Mutating an antibody Fv against a bacterial DUF86 domain-containing protein

This site asks an antibody to handle mixed chemistry in a small space. Helices present tryptophan, proline and aliphatic side chains beside charged groups, and the chain ends in an acidic loop. A binder has to cover the greasy surface while finding partners for the polar groups it buries. The target is a bacterial DUF86 domain-containing protein, possibly a single domain of it. All structures and binding effects here are model predictions, not experimental findings.

Target sequence: MRRDEAYLLDILLSARRALKHVEGLSWETFETDELMQDAVMRPLEIMGEAAGHISEDFREAHPNIPWHKIIGIRNQLIHEYFRINRKTVWDTIKNDLPNLIWMIEPLVPGE

Starting Fv: VH: EVQLVESGGGLVQPGRSLRLSCAASGFTFSKFQMHWVRQAPGKGLEWVSGIATDELLTGYADSVKGRFTISRDNAKNSLYLQMNSLRAEDTALYYCAKGISLSISSTESDDVWGQGTMVTVSS VL: DIQMTQSPSSVSASVGDRVTITCRATQGISSFLAWYQQKPGKAPKLLIYAASKLQSGVPSRFSGSGSGTDFTLTISSLQPEDFATYYCQQYFQRPNTFGGGTKVEIK

Co-folded model of the target and the binder:
């Protein structure tokens, strides 16, 4: 239980970091900015890894959080296909992470 | 004692601005999402705006988007709503509300609302 | 935006009656639904969160059910202090829209 809260906090902090890195960017700018592309990889990997450690009991109690999608983001980053999948990574950050942060914040201590 | 106290309401003409404040005490303000909810006289509740714990993520009702700005100062335990270009339909009692915590470790999970501050927009 | 349609808009009931209030979302909100009670001149009070979980200090005669788009608040045996207006709210996404309210009145 307290172990799950530590991983939820990791998910929250890493999601915030990824979203902050792209703050104010357009897709067109992100698409060609290899430094920024690299900057979001580590936070997203941490997020996915932390989500993978959440207990099954907790995940089953919170089916409204898209656990599979969050865990699976790591596969988009680790594989050779990242350059092909840049738009998918961008869309995940811009479209999914804000709602994830909103859903997770009530479940963890603030920091 | 856990409290939220709104202030800054009043009578204003259409097109003018007001800034609402909400002072929080008795809980760790920085740990919670905060919201503004309004209620026109004799009408239902309308969610107006919300803000995440770190000020970066905000949300607005369509009816106020572009005119209202939510902000917070975690060091002062204060929530704000800047209301520009006020319209008659903005007339309402404005509540400040604490988001609830669902954390197993939380000792501050209570639902908390202020008493509201009245905004009347009339010529 | 997700609109919440609440019905009925009012109900007249006697002490001891079972009261059922429904709330429908225009798109799926999973279980991200709350129910509030509001008495005249007072701020709203949270009753139910996560569609079915009872807030601390709320009597067990209140219950919530549903998921997805259709939700129900039930008061199993109405008490004098339960005459109030009830609101649902989705918090699946912003804006966190409320239903129009259901006024429960003494018959």
């Amino acid at each position: 239980m307290r172990r799950d809260e530590a991983y939820l906090l990791d998910i929250l902090l890493s999601a915030r970091r990824a979203l902050k890195h792209v703050e104010g960017l357009s897709w067109e700018t992100f698409e060609t900015d290899e430094l920024m592309q690299d900057a979001v990889m580590r936070p997203l990997e941490i997020m996915g890894e932390a989500a993978g450690h959440i207990s099954e009991d907790f995940r089953e109690a919170h089916p409204n959080i898209p656990w599979h999608k969050i865990i699976g983001i790591r596969n988009q980053l680790i594989h050779e296909y990242f350059r092909i999948n840049r738009k998918t990574v961008w869309d995940t950050i811009k479209n999914d992470l804000p709602n994830l942060i909103w859903m997770i914040e009530p479940l963890v201590p603030g920091e | 004692e856990v409290q939220l106290v709104e202030s800054g309401g009043g009578l204003v003409q259409p097109g003018r601005s007001l800034r609402l404040s909400c002072a929080a005490s008795g809980f760790t303000f920085s740990k919670f999402q905060m919201h503004w909810v309004r209620q026109a006289p004799g009408k239902g509740l309308e969610w107006v705006s919300g803000i995440a714990t770190d000020e970066l993520l905000t949300g607005y009702a369509d009816s106020v988007k572009g005119r209202f700005t939510i902000s917070r100062d975690n060091a002062k335990n204060s929530l704000y709503l800047q209301m520009n270009s006020l319209r008659a339909e903005d007339t309402a009692l404005y509540y400040c509300a604490k988001g609830i915590s669902l954390s197993i470790s939380s000792t501050e999970s209570d639902d908390v609302w202020g008493q509201g501050t009245m905004v009347t927009v009339s010529s | 935006d997700i609109q919440m349609t609440q019905s009925p808009s009012s109900v007249s009931a006697s002490v001891g009656d079972r009261v059922t209030i429904t709330c429908r979302a225009t798109q799926g909100i999973s279980s991200f639904l709350a129910w509030y009670q509001q008495k005249p001149g007072k701020a709203p009070k949270l009753l139910i969160y996560a569609a079915s979980k009872l807030q601390s200090g709320v009597p067990s005669r209140f219950s919530g059910s549903g998921s997805g788009t259709d939700f129900t608040l039930t008061i199993s045996s109405l008490q004098p202090e339960d005459f109030a207006t009830y609101y649902c709210q989705q918090y699946f996404q912003r804006p966190n829209t409320f239903g129009g309210g259901t006024k429960v009145e003494i018959k």

Numbering is sequential along each chain. Binder residues carry HC (heavy chain) or LC (light chain), and unprefixed residues belong to the target. Each variant is built on the current lead, initially the starting Fv.

Regarding the target, the HC G50H, HC L102F, HC S103E variant is predicted to be a much worse binder than the current lead. The model cannot place it reliably. In the lead, HC G50 in CDR-H2 grazes W102. In CDR-H3, HC L102 rests on P106 and L107, HC S103 hydrogen-bonds to E5, and both make backbone hydrogen bonds with P106. Added bulk could crowd the site, and a glutamate could repel E5, but the causes cannot be separated.

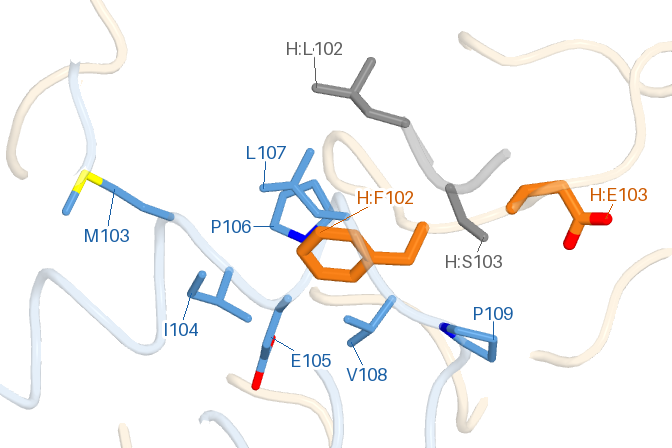
HC L102F and HC S103E overlaid on the earlier pose near target P106 and L107, with old side chains gray, new ones orange and target residues blue. Only one of the repeated predictions is pictured each time, with dashes for its possible hydrogen bonds; some don't hold up in repeat predictions, and the text doesn't count them.

The way I see it, HC T53R with HC L56I and LC F92Y is a large predicted gain for binding. In CDR-H2, HC T53 hydrogen-bonds to R16 and E105. Arginine gives up those side-chain bonds but stays against E105, bonds to the backbone of E105 and V108, and forms a salt bridge with E111. Reaching the acidic tail plausibly outweighs having a positive charge near R16. LC Y92 in CDR-L3 settles on N64 and M103, where phenylalanine had no stable contact, while HC 56 only brushes E23 before and after. Credit is shared for now, and all three mutations enter the lead.

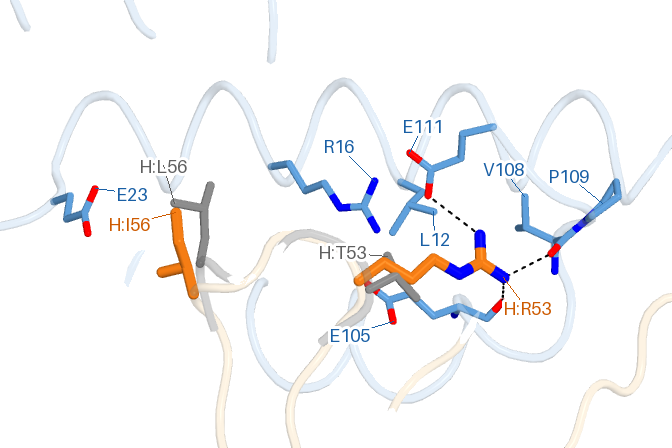
HC T53R and HC L56I with target R16, E23, E105, V108 and E111.

Entry — LC R94K, binder against the target: essentially no predicted change from the current lead. Either long, cationic side chain lies against W102 from CDR-L3, so the guanidinium group seems dispensable. HC H35 loses its contact with W102 at no evident cost. The lead keeps arginine.

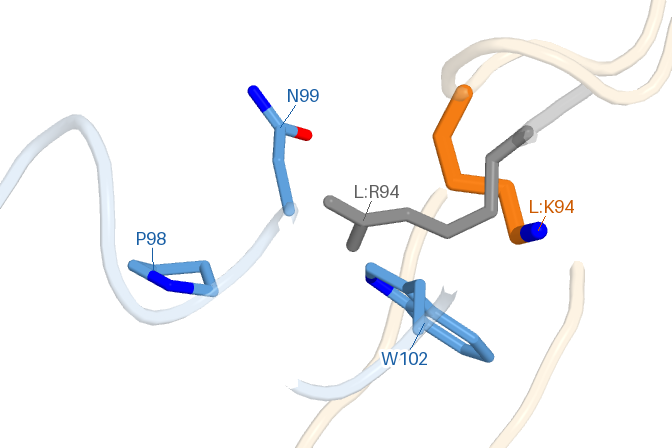
LC R94K beside target P98, N99 and W102.

As a binder of the target, the HC G50L, HC I51W, HC S101P variant is predicted to fall far below the current lead. It has no dependable docked structure. The original HC G50 and HC I51 only skim W102, and HC S101 skims P106. Larger residues may not fit at the base of CDR-H2, and proline restricts the CDR-H3 backbone. Any of these could be responsible.

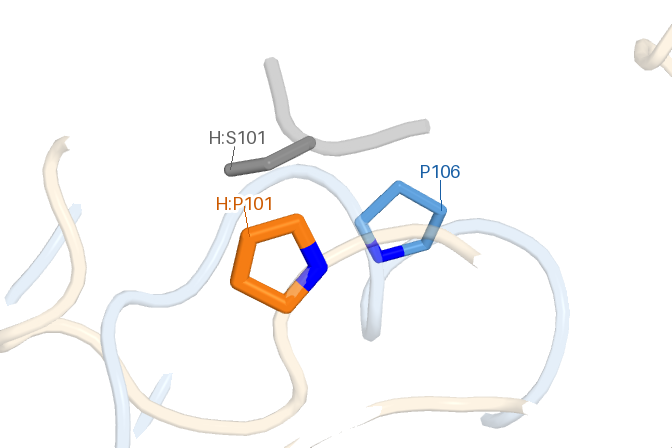
HC S101P overlaid on the earlier pose beside target P106.

As I read it, HC K31N is a predicted gain for binding. This CDR-H1 position lies against G110 with either residue, but asparagine adds a hydrogen bond to the backbone of E111. A short amide seems better placed for that than a long, flexible lysine. HC N31 is carried forward.

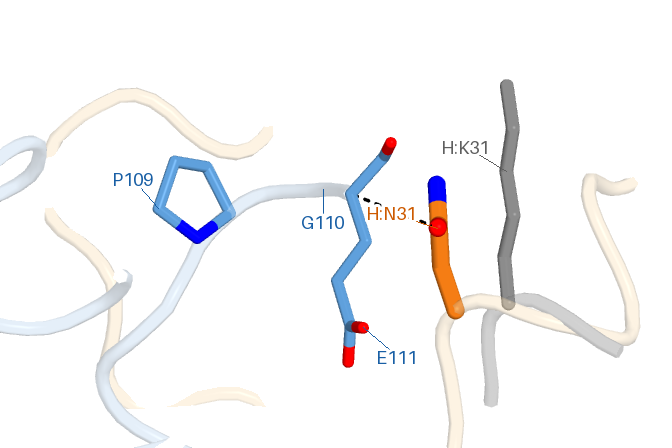
HC K31N next to target P109, G110 and E111.

Entry — HC S103A, HC S105G and LC F32K, binder against the target: a large predicted regression from the current lead. Both serines hydrogen-bond to E5, and neither replacement can supply a hydroxyl. HC A103 keeps the backbone bond with P106 and the contact with P109, while HC G105 has no lasting contact. In CDR-L1, LC K32 touches N64 where phenylalanine covered M103, and HC H35 comes off W102. Stripping partners from the E5 carboxylate is a likely cost, though it is not isolated.

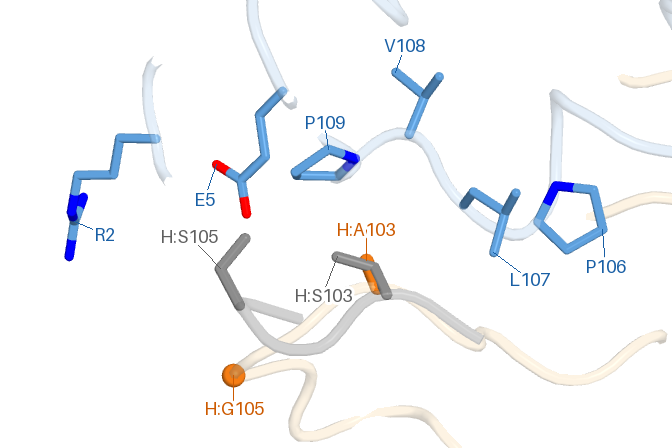
HC S103A and HC S105G with target R2, E5, P106 and P109.

Against this target, the HC Q33Y, HC S101W, LC N96I variant is expected to bind much worse than the current lead. No trustworthy pose emerges. In the lead, HC Q33 of CDR-H1 lies against W102 and E105 and hydrogen-bonds to the backbone of the former and to the latter. LC N96 of CDR-L3 also hydrogen-bonds to W102. Removing these amides while putting a tryptophan at HC 101, near P106, probably spoils both polar pairing and fit.

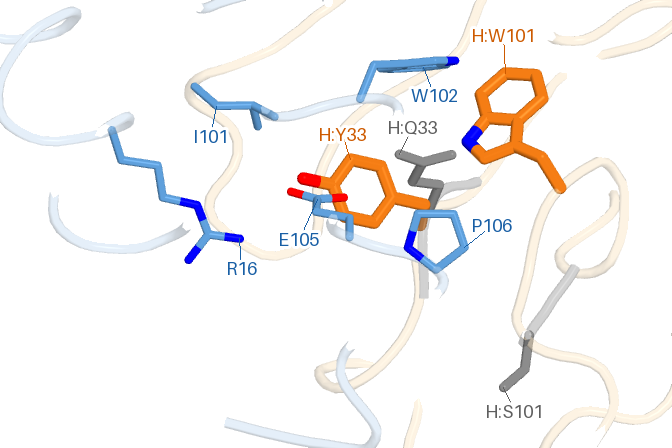
HC Q33Y and HC S101W overlaid on the earlier pose near target W102, E105 and P106.

To my eye, HC S103Y is a predicted loss for binding. The ring lies on V108 and P109, but the serine's hydrogen bond to E5 and its backbone bond with P106 disappear. HC S105 also lets go of E5. Tyrosine still offers a hydroxyl, apparently too far from the backbone to do the same job.

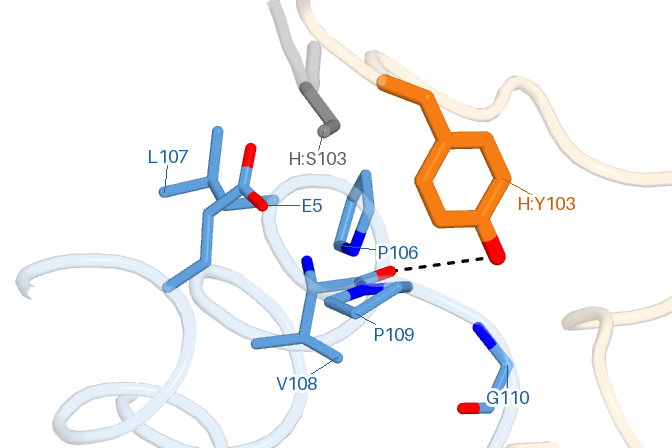
HC S103Y among target E5, P106, V108 and P109.

Entry — HC D54E, HC L57Y and HC L102F, binder against the target: a steep predicted regression from the current lead. The model finds no convincing placement. In the lead's CDR-H2, HC D54 forms a salt bridge with R16 while sitting near the like-charged E105, and HC L57 covers P98 and I101. HC L102 covers P106 and L107. Every replacement is larger, so crowding is a reasonable guess, with no single culprit established.

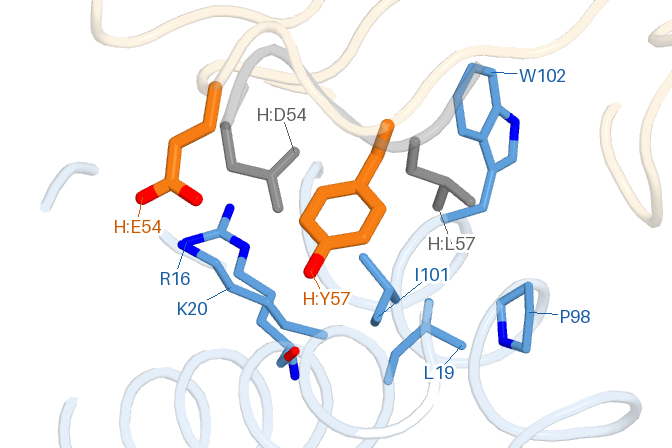
HC L57Y and HC D54E overlaid on the earlier pose near target R16, P98 and I101.

Regarding the target, the HC S105T variant is predicted to be about as good a binder as the current lead. Threonine preserves the hydrogen bond to E5 and adds contact with R2. The hydroxyl seems to be the useful part, with the extra methyl merely tolerated. Serine stays.

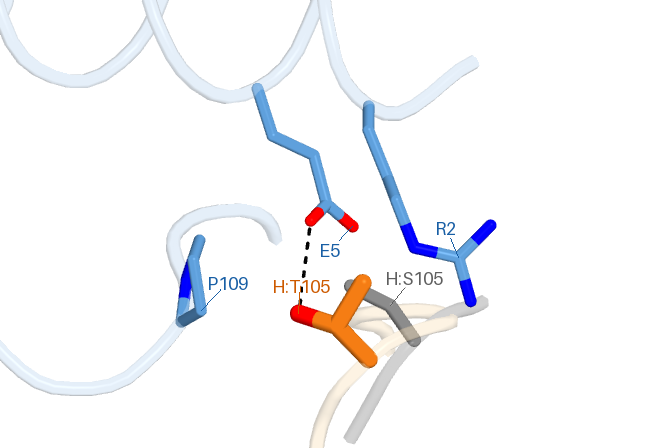
HC S105T with target R2, E5 and P109.

The way I see it, HC R53T is a large predicted loss for binding. Reverting this one residue leaves no reliable pose. Threonine has neither the charge for the E111 salt bridge nor, presumably, the reach for the V108 backbone. The starting Fv did dock with threonine, so arginine is not an absolute requirement, but this isolated test supports a major role for it in the lead.

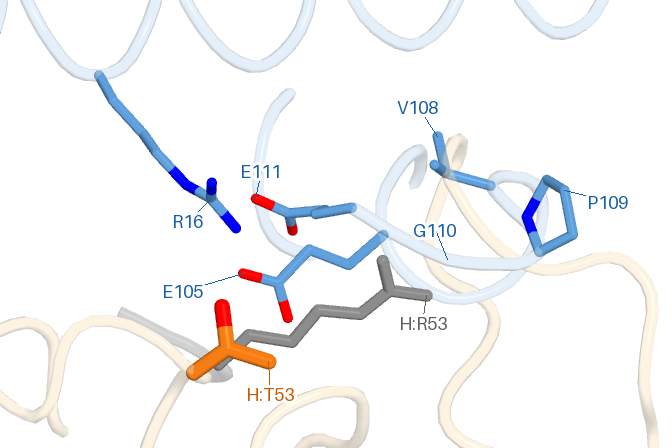
HC R53T overlaid on the earlier pose near target R16, E105, V108 and E111.

Entry — HC L102G, binder against the target: a predicted improvement on the current lead. Glycine gives up the leucine's contacts with P106 and L107 but keeps the backbone hydrogen bond with P106. Nearby, HC W47 now meets W102, LC Y91 meets P106, and the HC S105 backbone bonds to E5, although HC S103 loses its backbone bond with P106. Removing the side chain may let the surrounding residues settle closer. HC G102 joins the lead.

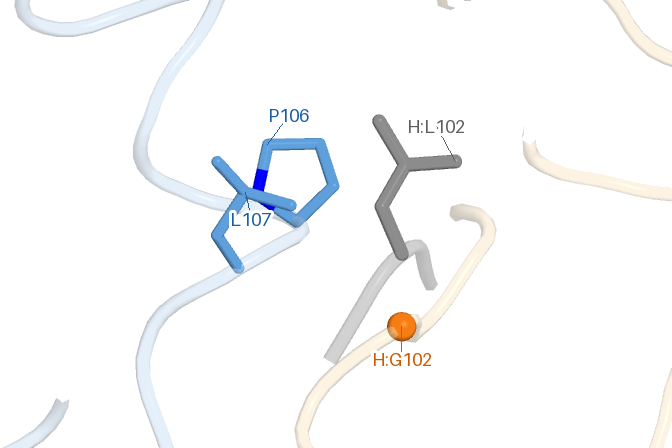
HC L102G facing target P106 and L107.

Toward the target, the HC G99V, HC T107S, LC R94K variant is modelled as a much worse binder than the current lead. Neither CDR-H3 position holds a persistent contact before or after, and LC 94 stays on W102. Yet the pose shifts: HC N31 loses its bond to E111, HC Q33 trades packing on E105 for P106, HC H35 leaves W102, and HC D54 approaches the like charge of E105. Since LC R94K was neutral alone, I suspect an indirect effect of the HC mutations on loop shape.

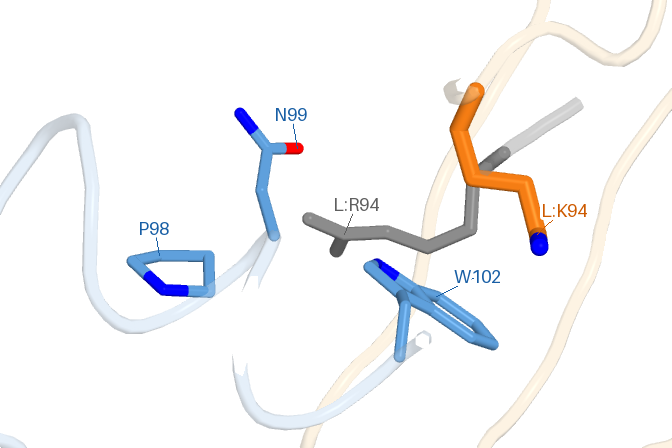
LC R94K with target P98, N99 and W102.

In my reading, HC I56Y with LC S31N, LC F32V and LC R94K is a predicted gain for binding. HC 56 loses its faint touch on E23, LC N31 begins to graze P63 and N64, and LC K94 remains on W102. LC V32 contacts N64, whereas phenylalanine in the lead covered H62, M103 and L107. HC S103 regains its backbone bond with P106 and meets L107, and HC Q33 reaches P106. Meanwhile HC N31 leaves G110 and E111, and HC H35 leaves W102. The mutated residues' own contacts do not explain the gain, which may come from CDR-H3 seating better. All four mutations are kept.

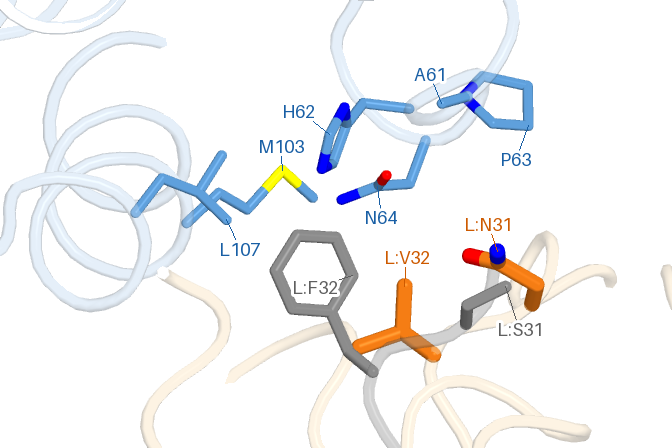
LC F32V and LC S31N near target H62, P63, N64, M103 and L107.

Entry — HC G102F, binder against the target: a predicted regression from the current lead. The ring adds contact with P106, and the backbone bond survives. However, HC R53 loses its E111 salt bridge and sits near R16, and LC S30 loses a hydrogen bond to the N64 backbone. HC N31 returning to G110 does not compensate. As with leucine, bulk here seems to gain local contact at the expense of the wider fit.

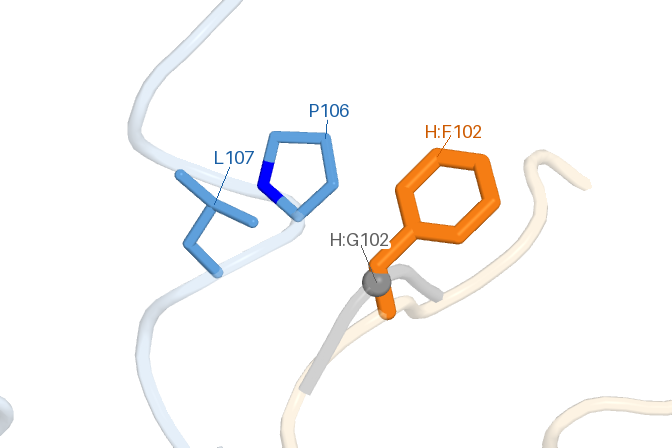
HC G102F against target P106 and L107.

Regarding the target, the HC I100G variant is predicted to be a far worse binder than the current lead. The isoleucine only brushes P106, and glycine makes no lasting contact, so the direct change is small. Elsewhere, HC R53 loses E111 and nears R16, HC Q33 stops packing on E105, and HC S103 leaves L107. HC D54 gains a salt bridge with R16 and HC N31 touches G110, evidently not enough to offset this. I infer that isoleucine braces CDR-H3 and that glycine loosens it.

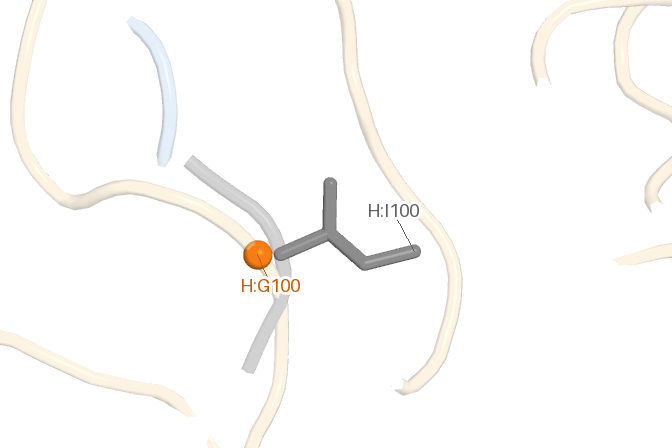
HC I100G, with no target residue close enough to be drawn.

The way I see it, HC R53T with HC G102L, HC S105R and LC Y92F is a large predicted loss for binding. HC T53 hydrogen-bonds to R16 and E105 but drops the links to V108 and E111. HC L102 again covers P106 and L107, while HC S103 comes off L107 and P109 and HC D54 comes off R16. HC R105 replaces the serine's hydrogen bond with a salt bridge to E5, but lies near the positive R2. LC F92 only skims N64 and N99, where tyrosine covered M103 and made a backbone hydrogen bond to N99. The changes at HC 53 and 102 both run against earlier single-mutation results, and the other two cannot be judged separately.

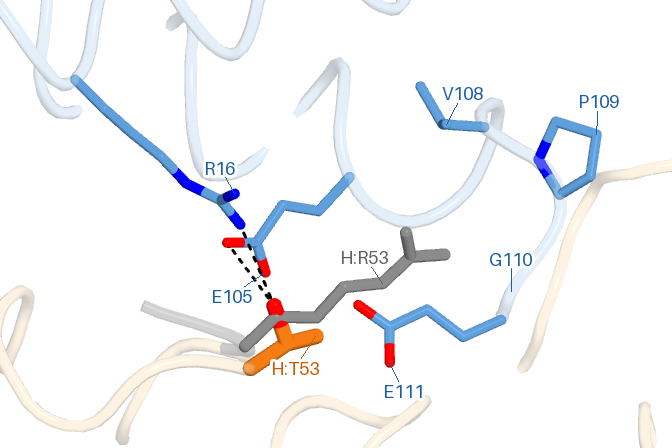
HC R53T with target R16, E105, V108 and E111.

The best design overall carries HC K31N, HC T53R, HC L56Y and HC L102G, together with LC S31N, LC F32V, LC F92Y and LC R94K. It is predicted to bind far better than the starting Fv, with a confidently modelled interface.

Final Fv: VH: EVQLVESGGGLVQPGRSLRLSCAASGFTFSNFQMHWVRQAPGKGLEWVSGIARDEYLTGYADSVKGRFTISRDNAKNSLYLQMNSLRAEDTALYYCAKGISGSISSTESDDVWGQGTMVTVSS VL: DIQMTQSPSSVSASVGDRVTITCRATQGISNVLAWYQQKPGKAPKLLIYAASKLQSGVPSRFSGSGSGTDFTLTISSLQPEDFATYYCQQYYQKPNTFGGGTKVEIK

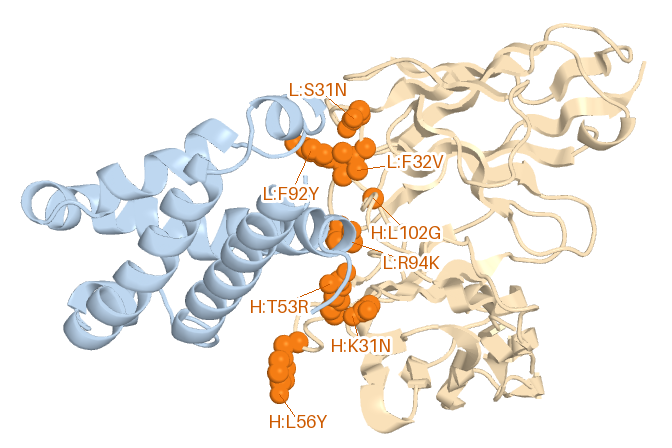
The final complex, with the target pale blue, the binder pale orange and side chains that differ from the start shown as orange spheres.

The predictions favor a binder that grips the target's last helix and acidic tail while also engaging E5. The clearest preference is for arginine at HC 53, long enough to reach from E105 to V108 and E111. Small hydroxyl side chains suit E5: serine at HC 103, and serine or threonine at HC 105. Glycine is favored at HC 102, where the backbone meets P106, and the isoleucine at HC 100 appears to support that loop.

Around W102, the favored design keeps an amide at HC 33, leucine at HC 57 and a long cationic residue at LC 94, either lysine or arginine. HC D54 lies on R16, LC Y92 covers M103, and LC S30 and LC V32 meet N64. Apart from LC 94, none of these was varied alone. Asparagine at HC 31 helps when introduced, though its bond to E111 does not persist.

The predictions argue against bulk at HC 102 or 103, shortening HC 53, and stripping the side chain from HC 100. More tentatively, they disfavor leaving E5 without partners and enlarging HC 33, 50, 51, 57, 99 or 101. At this site, an added contact is worth having only if the surrounding loops stay seated.